A binder to this site on the CRISPR type I-E protein CasB/Cse2, from an unclassified Variovorax, had to cover both apolar and polar ground. Helices presented small and hydrophobic side chains, while charged groups and exposed loop backbone lay nearby, costly to strip of water without a replacement partner. All structures and binding effects described here were computed, not measured in a laboratory.

Target sequence: MTPPNPSLSAANIVVSAIFALKASRNPEYFRLRRGSEALHAMFEPTFPQTRQALSAAGHRVRDENLACALLLLPHVGQGKASLGQALGDKKHPYSALRFQQLVTAEGPEELFTHVHRAIRFVEGQVSPFSIADLALNWTEGYADVLRKRLVADYHSVKLTAA

Starting nanobody: QVQLQESGGGLEQPGGSLRLSCATSGVTYTILLMGWYRQAPGKQRELVATFSVVIGANYADFVEGRFTISRDNAKNTVYLQMNGLRPEDTAVYYCHAFASDPYDYDYDEYWGQGTQVTVSS

Co-folded model of the target and the binder:
Amino acid sequence: MTPPNPSLSAANIVVSAIFALKASRNPEYFRLRRGSEALHAMFEPTFPQTRQALSAAGHRVRDENLACALLLLPHVGQGKASLGQALGDKKHPYSALRFQQLVTAEGPEELFTHVHRAIRFVEGQVSPFSIADLALNWTEGYADVLRKRLVADYHSVKLTAA
Amino acid sequence: QVQLQESGGGLEQPGGSLRLSCATSGVTYTILLMGWYRQAPGKQRELVATFSVVIGANYADFVEGRFTISRDNAKNTVYLQMNGLRPEDTAVYYCHAFASDPYDYDYDEYWGQGTQVTVSS
């Protein structure tokens, strides 16, 4: 019995696609893992598949943000912490300079560079849903919300609730 | 908590067919990926097939078109139709699900207890 079918979140859509490719050891997975530019993701069949699923579920995601998510997710291993939490680990924190570079990234292409480095620093130990949420929503209209959350999580500070 | 229950295994002749079922229960999580894995004695567990709501079905190379994974849209049940069975397909078959909590960044993987498929030589 399938439960009532609410629309899937954008993060659920892209994470499920990448994890399916990983599980089946699909060559697309390894090509995405090696990629570093939006066109590397856009040439893979998974790109139009996820784009269509996002549209069908009512999500408007720019191609560059979708590409960023698809290029980052193959680097995520296991973990349930947000990226900010993982980088603010009290025993082995990500450097403040590199964190500032990440938080001030403009656009998904610059974001990819800094998040990719950050994921390597934590050896992939971060939630794939945290990474997907950052990549998909890093836009002029929304990135400041994500920046504030990243900063709060990095310092282990709870944001004032709305 | 997702619970997985496999059924449909048994003894079959080479060239025969079996249909495995995996029913899920206890769900408040969103199931993102379901699949079948198998493990023969002395071997590592290996993927047989997956079904994703986004990219559909994917199969291991050794399946060679003989098996079909499908999902009942009205049920949280996935099936593996196994045709053209060979002695090499003898293994315990496990159902797998990857599910997320729709309200946070959490997720878990779930495994069934397995169902034996035996193909006589």

Numbering ran sequentially along each chain, without an antibody scheme. Each round made replacements in the nanobody and compared the result with the reference, the best design up to that point.

## Round 1: positions 52 and 107

The predicted outcome of S52V in CDR2 with Y107L in CDR3 was a large loss of binding. S52 had only grazed target S16 and A20, whereas Y107 had hydrogen-bonded to the backbone of target G79 and K80 and rested against P128 and F129. The variant could not be placed reliably on the target, so its contacts offered no explanation. It was dropped.

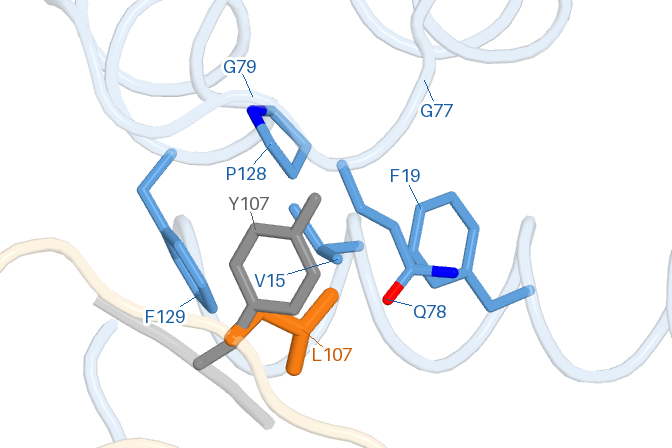
Y107L near target F19, G79, P128 and F129, with the old side chain gray, the new one orange and target residues blue. Throughout, dashed lines are the polar contacts of just the one model drawn; the text follows the consensus of the predictions, so the two can differ.

## Round 2: position 108

D108E, in CDR3, was classed as enhancing predicted affinity. Both acids formed a salt bridge with target K80. Glutamate's extra methylene may have let it reach the lysine with less strain, although the contacts showed no difference. This design became the reference.

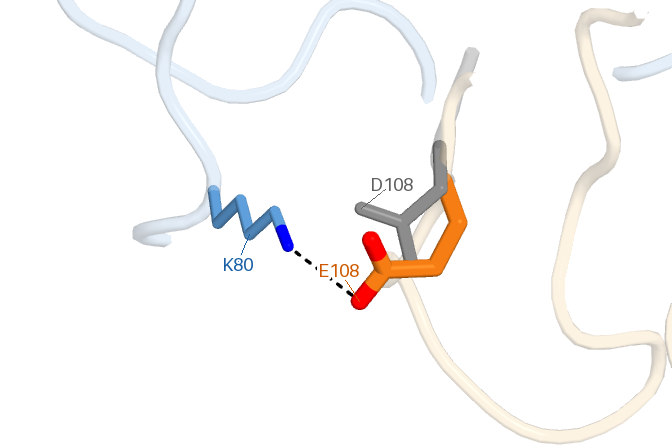
D108E beside target K80.

## Round 3: positions 32 and 52

With L32M in CDR1 and S52G, the modelled interaction was severely undermined. L32 had lain against target N12, S16 and F129; methionine gave up F129 and touched L8 instead. Glycine lost the serine's faint contacts, and binder Y105 lost its backbone hydrogen bond to target S127. Either replacement could have been responsible, and neither was kept.

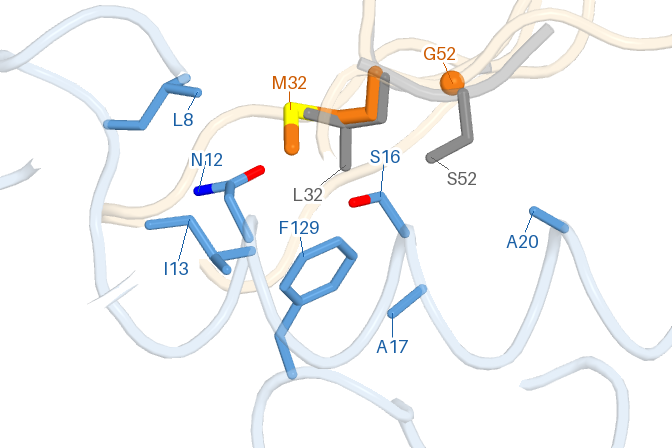
L32M and S52G near target L8, N12, S16, A20 and F129.

## Round 4: positions 100 and 106

S100G with D106G, both in CDR3, probably impaired binding, according to the prediction. The hydrogen bond from S100 to target N12 and the salt bridge from D106 to target K80 disappeared, and the glycines merely brushed F129. Added loop flexibility may have compounded these losses. The reference stood.

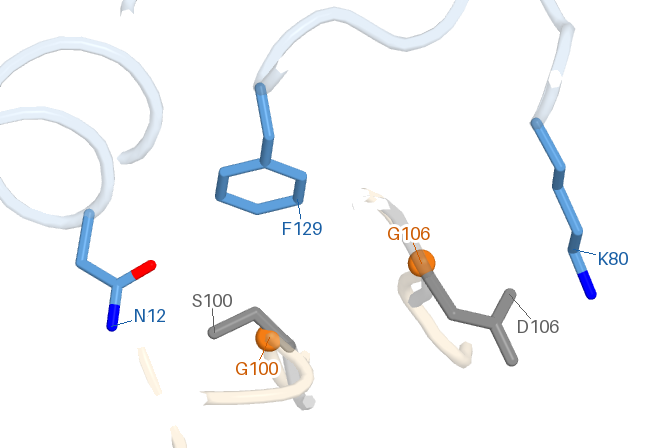
S100G and D106G with target N12, K80 and F129.

## Round 5: position 107

For Y107S, the call was that predicted binding went down. Serine preserved the backbone hydrogen bond to target K80 and a contact with F129, but lost the hydrogen bond to G79 and the packing against G79, K80 and P128. This target loop apparently needed a larger side chain to cover it, and the tyrosine stayed.

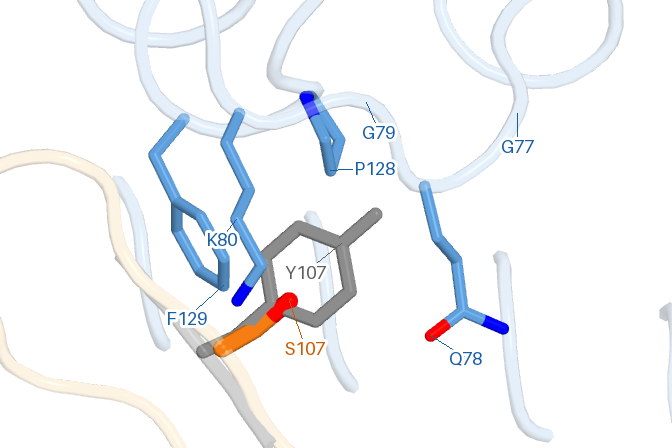
Y107S beside target G79, K80, P128 and F129.

## Round 6: positions 98 and 105

The computed outcome of F98Y with Y105K, both in CDR3, was a large loss of binding. Y105 had spanned target S82, F129, S130 and D133 and hydrogen-bonded to S127, D133 and R149; lysine scarcely reached the surface. Y98 retained target F19 but lost F129. New hydrogen bonds from binder D104 to target S9 and N12 evidently did not compensate, and the pair was rejected.

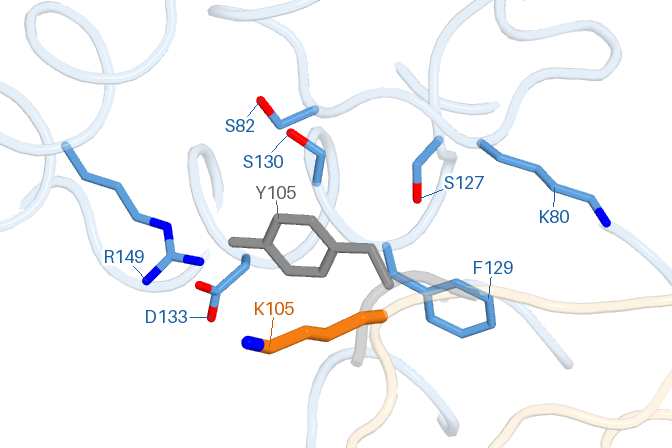
Y105K near target K80, S127, F129, D133 and R149.

## Round 7: positions 58 and 105

N58F in CDR2 with Y105R was classed as strongly reducing predicted affinity. F58 extended the asparagine's contact with target S24 to A20 and L21. R105 formed a salt bridge with target D133, but lost the tyrosine's packing and brought positive charge close to target R149. A neutral hydroxyl plausibly suited these oppositely charged neighbours better, though the replacements were not separated. Neither was retained.

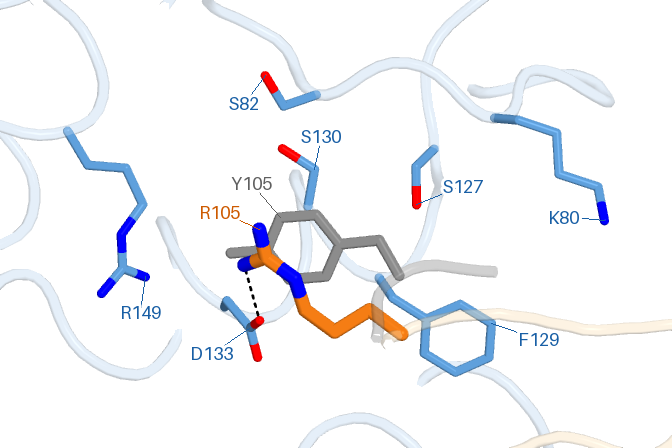
Y105R near target F129, D133 and R149.

## Round 8: positions 53 and 105

With V53I in CDR2 and Y105Q, the predicted interaction was undermined. Isoleucine made firmer contact with target L8 than valine had. Glutamine kept the backbone hydrogen bond to target S127 and touched F129, but no longer bonded to D133 or R149, suggesting that polarity without the ring's reach was insufficient. The reference was unchanged.

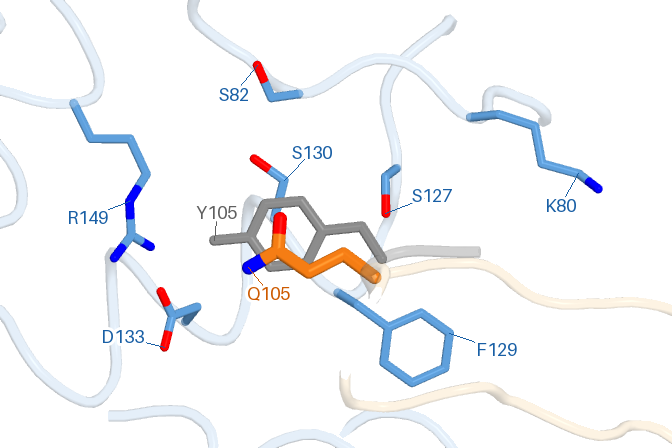
Y105Q near target S127, F129, D133 and R149.

## Round 9: positions 101 and 102

D101S with P102N, in CDR3, probably improved binding in the model. Neither original residue had touched the target consistently, and S101 did not either, but N102 gained a hydrogen bond to target N12. That bond was a plausible cause, although removing a charge or freeing the backbone from proline may have contributed. Both replacements entered the reference.

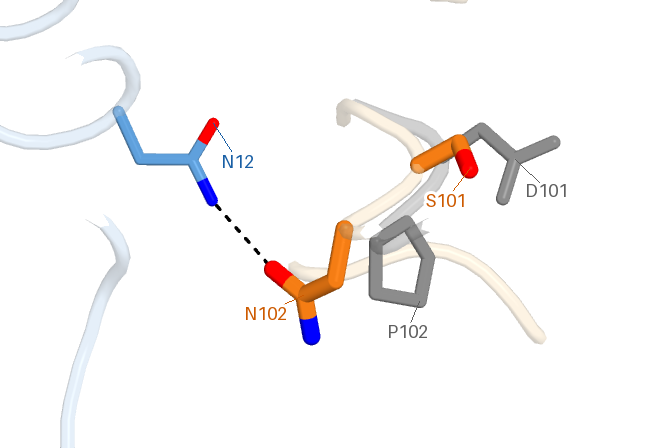
P102N and D101S near target N12.

## Round 10: positions 98 and 105

For F98Y with Y105L, predicted binding was sharply down. Leucine touched only target F129 and had no polar group to offer D133 or R149. Y98 lost target V15 and F129, while binder S100 and D106 lost their bonds to target N12 and K80. The disturbance thus extended along CDR3, and the variant was discarded.

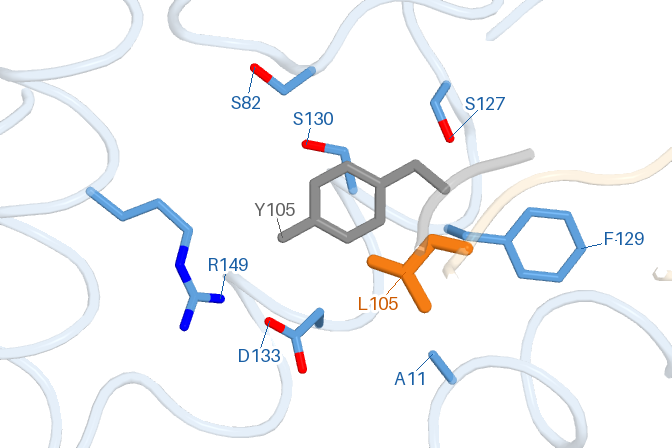
Y105L near target S82, F129, D133 and R149.

## Round 11: position 101

The predicted outcome of S101Y was a loss of binding. Neither residue made lasting contact with the target, so the contacts did not explain the result. Serine was retained.

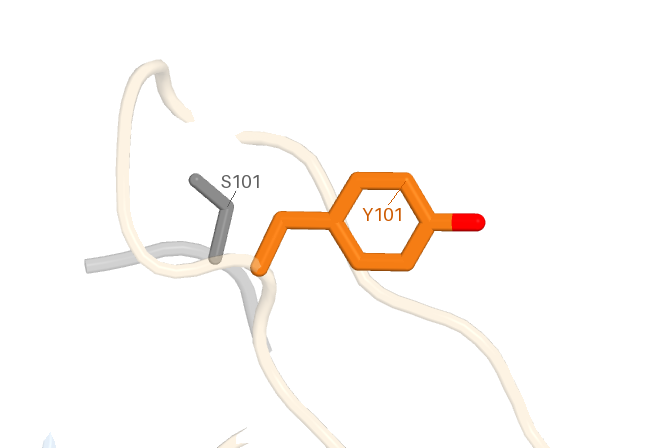
S101Y, with no target residue close enough to be drawn.

## Round 12: positions 53 and 100

V53P with S100G was classed as enhancing predicted affinity. Proline only skimmed target L8 and S16, and glycine gave up the serine's hydrogen bond to target N12 and most of its contact with F129. Elsewhere, binder N58 gained a hydrogen bond to target N26. Altered loop geometry may have mattered, since the local contacts did not account for the gain. S100G had also featured in the round 4 loss, so either its surroundings or its partner replacement made the difference. The pair was carried forward.

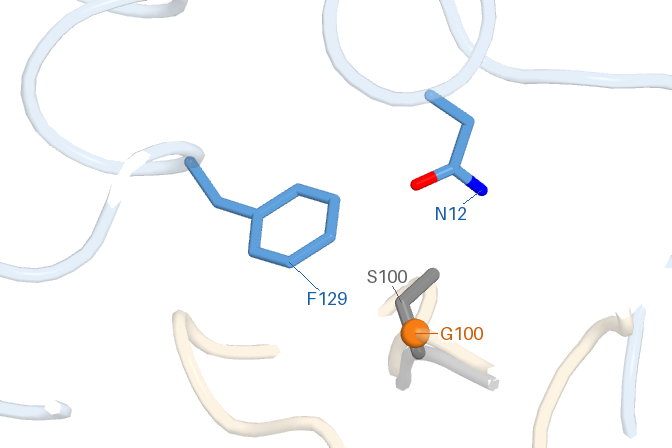
S100G near target N12 and F129.

## Round 13: position 28

With T28F, in CDR1, the modelled interaction was essentially undisturbed. Neither side chain engaged the target steadily, so the added hydrophobic surface appeared to go unused. The reference stood.

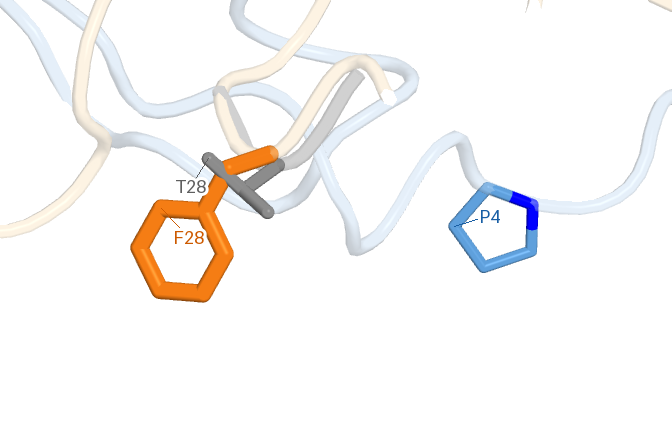
T28F near target P4.

## Round 14: positions 103 and 107

Y103G with Y107W probably made no real difference to computed binding. CDR3 position 103 stayed clear of the target. Tryptophan kept the hydrogen bonds to the backbone of target G79 and K80 and exchanged contact with P128 for Q78. Another large aromatic hydrogen-bond donor therefore seemed acceptable here, but the pair was not adopted.

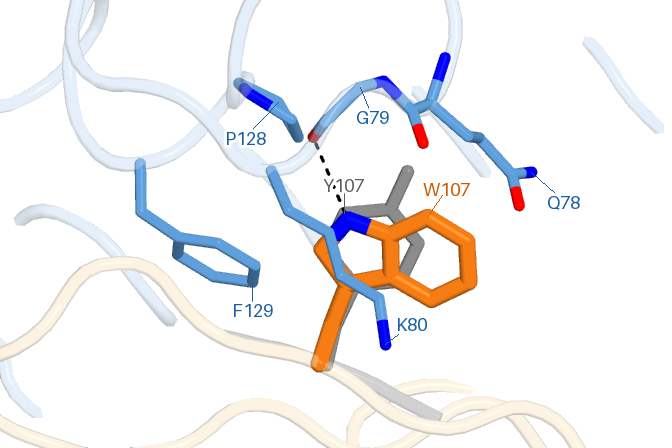
Y107W beside target Q78, G79, K80, P128 and F129.

## Round 15: positions 32 and 54

For L32D with V54A in CDR2, predicted binding was far down. Aspartate hydrogen-bonded to target N12 but left S16 and F129, while alanine kept target T50 and lost I13 and A17. Binder S52 also lost a hydrogen bond it made to target S16 in the reference. Both replacements removed apolar bulk from against the target helix, a likely cost, and both were dropped.

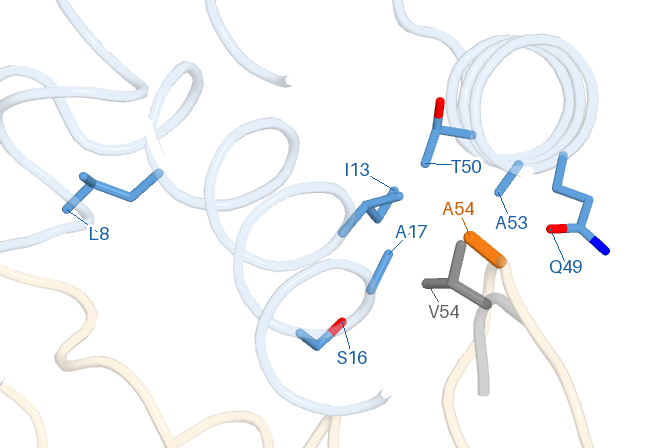
V54A near target I13, A17 and T50.

## Round 16: positions 32 and 53

The predicted outcome of L32I with P53S was no real change in binding. Isoleucine preserved the leucine's contacts and added target V15, which binder F98 ceased to touch. Serine lost the proline's marginal contacts. A branched hydrophobe of equal size appeared to serve at position 32, and the reference remained.

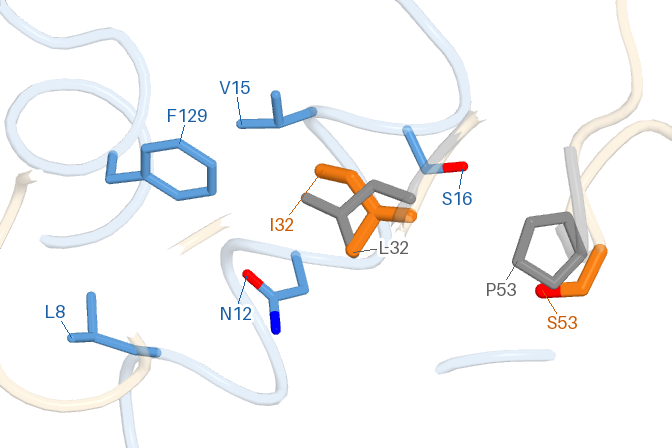
L32I and P53S near target L8, N12, V15, S16 and F129.

## Round 17: position 32

L32T was classed as reducing predicted affinity. Threonine touched target L8 and N12 but lost S16 and F129, and the hydrogen bond from binder S52 to S16 disappeared. As with methionine and aspartate, losing F129 accompanied a decline, suggesting that both shape and apolar bulk mattered. Leucine stayed.

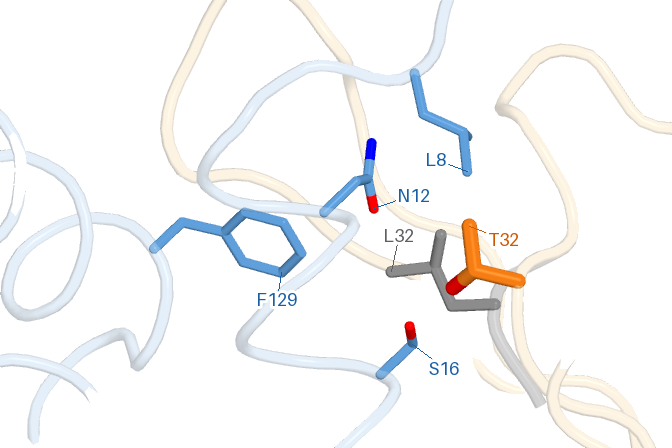
L32T near target L8, N12, S16 and F129.

## Round 18: positions 98 and 103

With F98Y and Y103N, the computed interaction was severely undermined. Position 103 again made no steady contact. Y98 kept target F19 but lost V15 and F129, and binder Y107 lost its hydrogen bond to target G79. Because position 103 had seemed to tolerate glycine, a hydroxyl intruding into an apolar patch was the likelier cause, although F98Y was never tested alone. The pair was rejected.

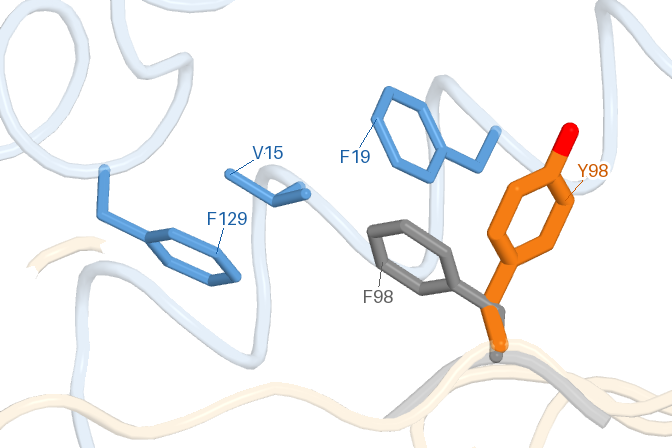
F98Y beside target V15, F19 and F129.

## The resulting design and the target's preferences

The best design came from round 12 and carried V53P, S100G, D101S, P102N and D108E. Its predicted binding was far better than that of the starting nanobody, and its interface was modelled with confidence.

Final sequence: QVQLQESGGGLEQPGGSLRLSCATSGVTYTILLMGWYRQAPGKQRELVATFSPVIGANYADFVEGRFTISRDNAKNTVYLQMNGLRPEDTAVYYCHAFAGSNYDYDYEEYWGQGTQVTVSS

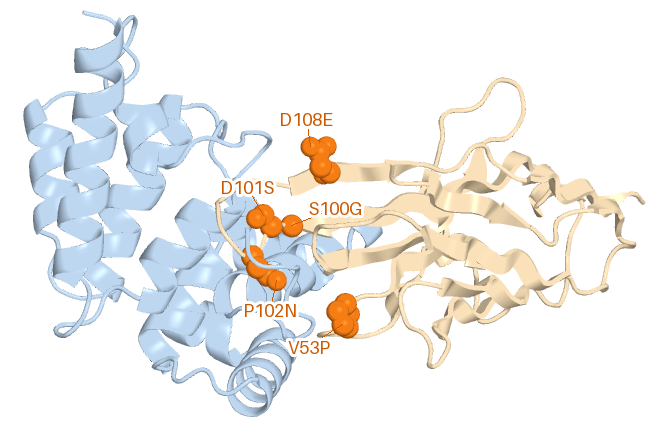
The final complex, with the target pale blue, the binder pale orange and side chains that differ from the start as orange spheres.

The predictions favored a hydrophobic cluster around target F129, formed by leucine or isoleucine at binder position 32, phenylalanine at 98 and aromatic residues at 105 and 107. Tyrosine fitted best at 105, where it also hydrogen-bonded to target D133 and R149. At 107, tyrosine or tryptophan covered the target loop and bonded to G79. Binder L33, V54 and I55 supplied further apolar contact along the helix bearing target A17 and A20.

Around this cluster, the favored design placed acids at binder positions 106 and 108 against target K80, with glutamate preferred at 108. Binder S52, N58 and N102 provided hydrogen bonds to target S16, N26 and N12, respectively.

The predictions argued against small or polar residues at 32, serine at 107 and tyrosine at 101. On the weaker evidence of paired replacements, they also disfavored methionine at 32, tyrosine at 98, any tested substitute for Y105, and trimming V54 or D106.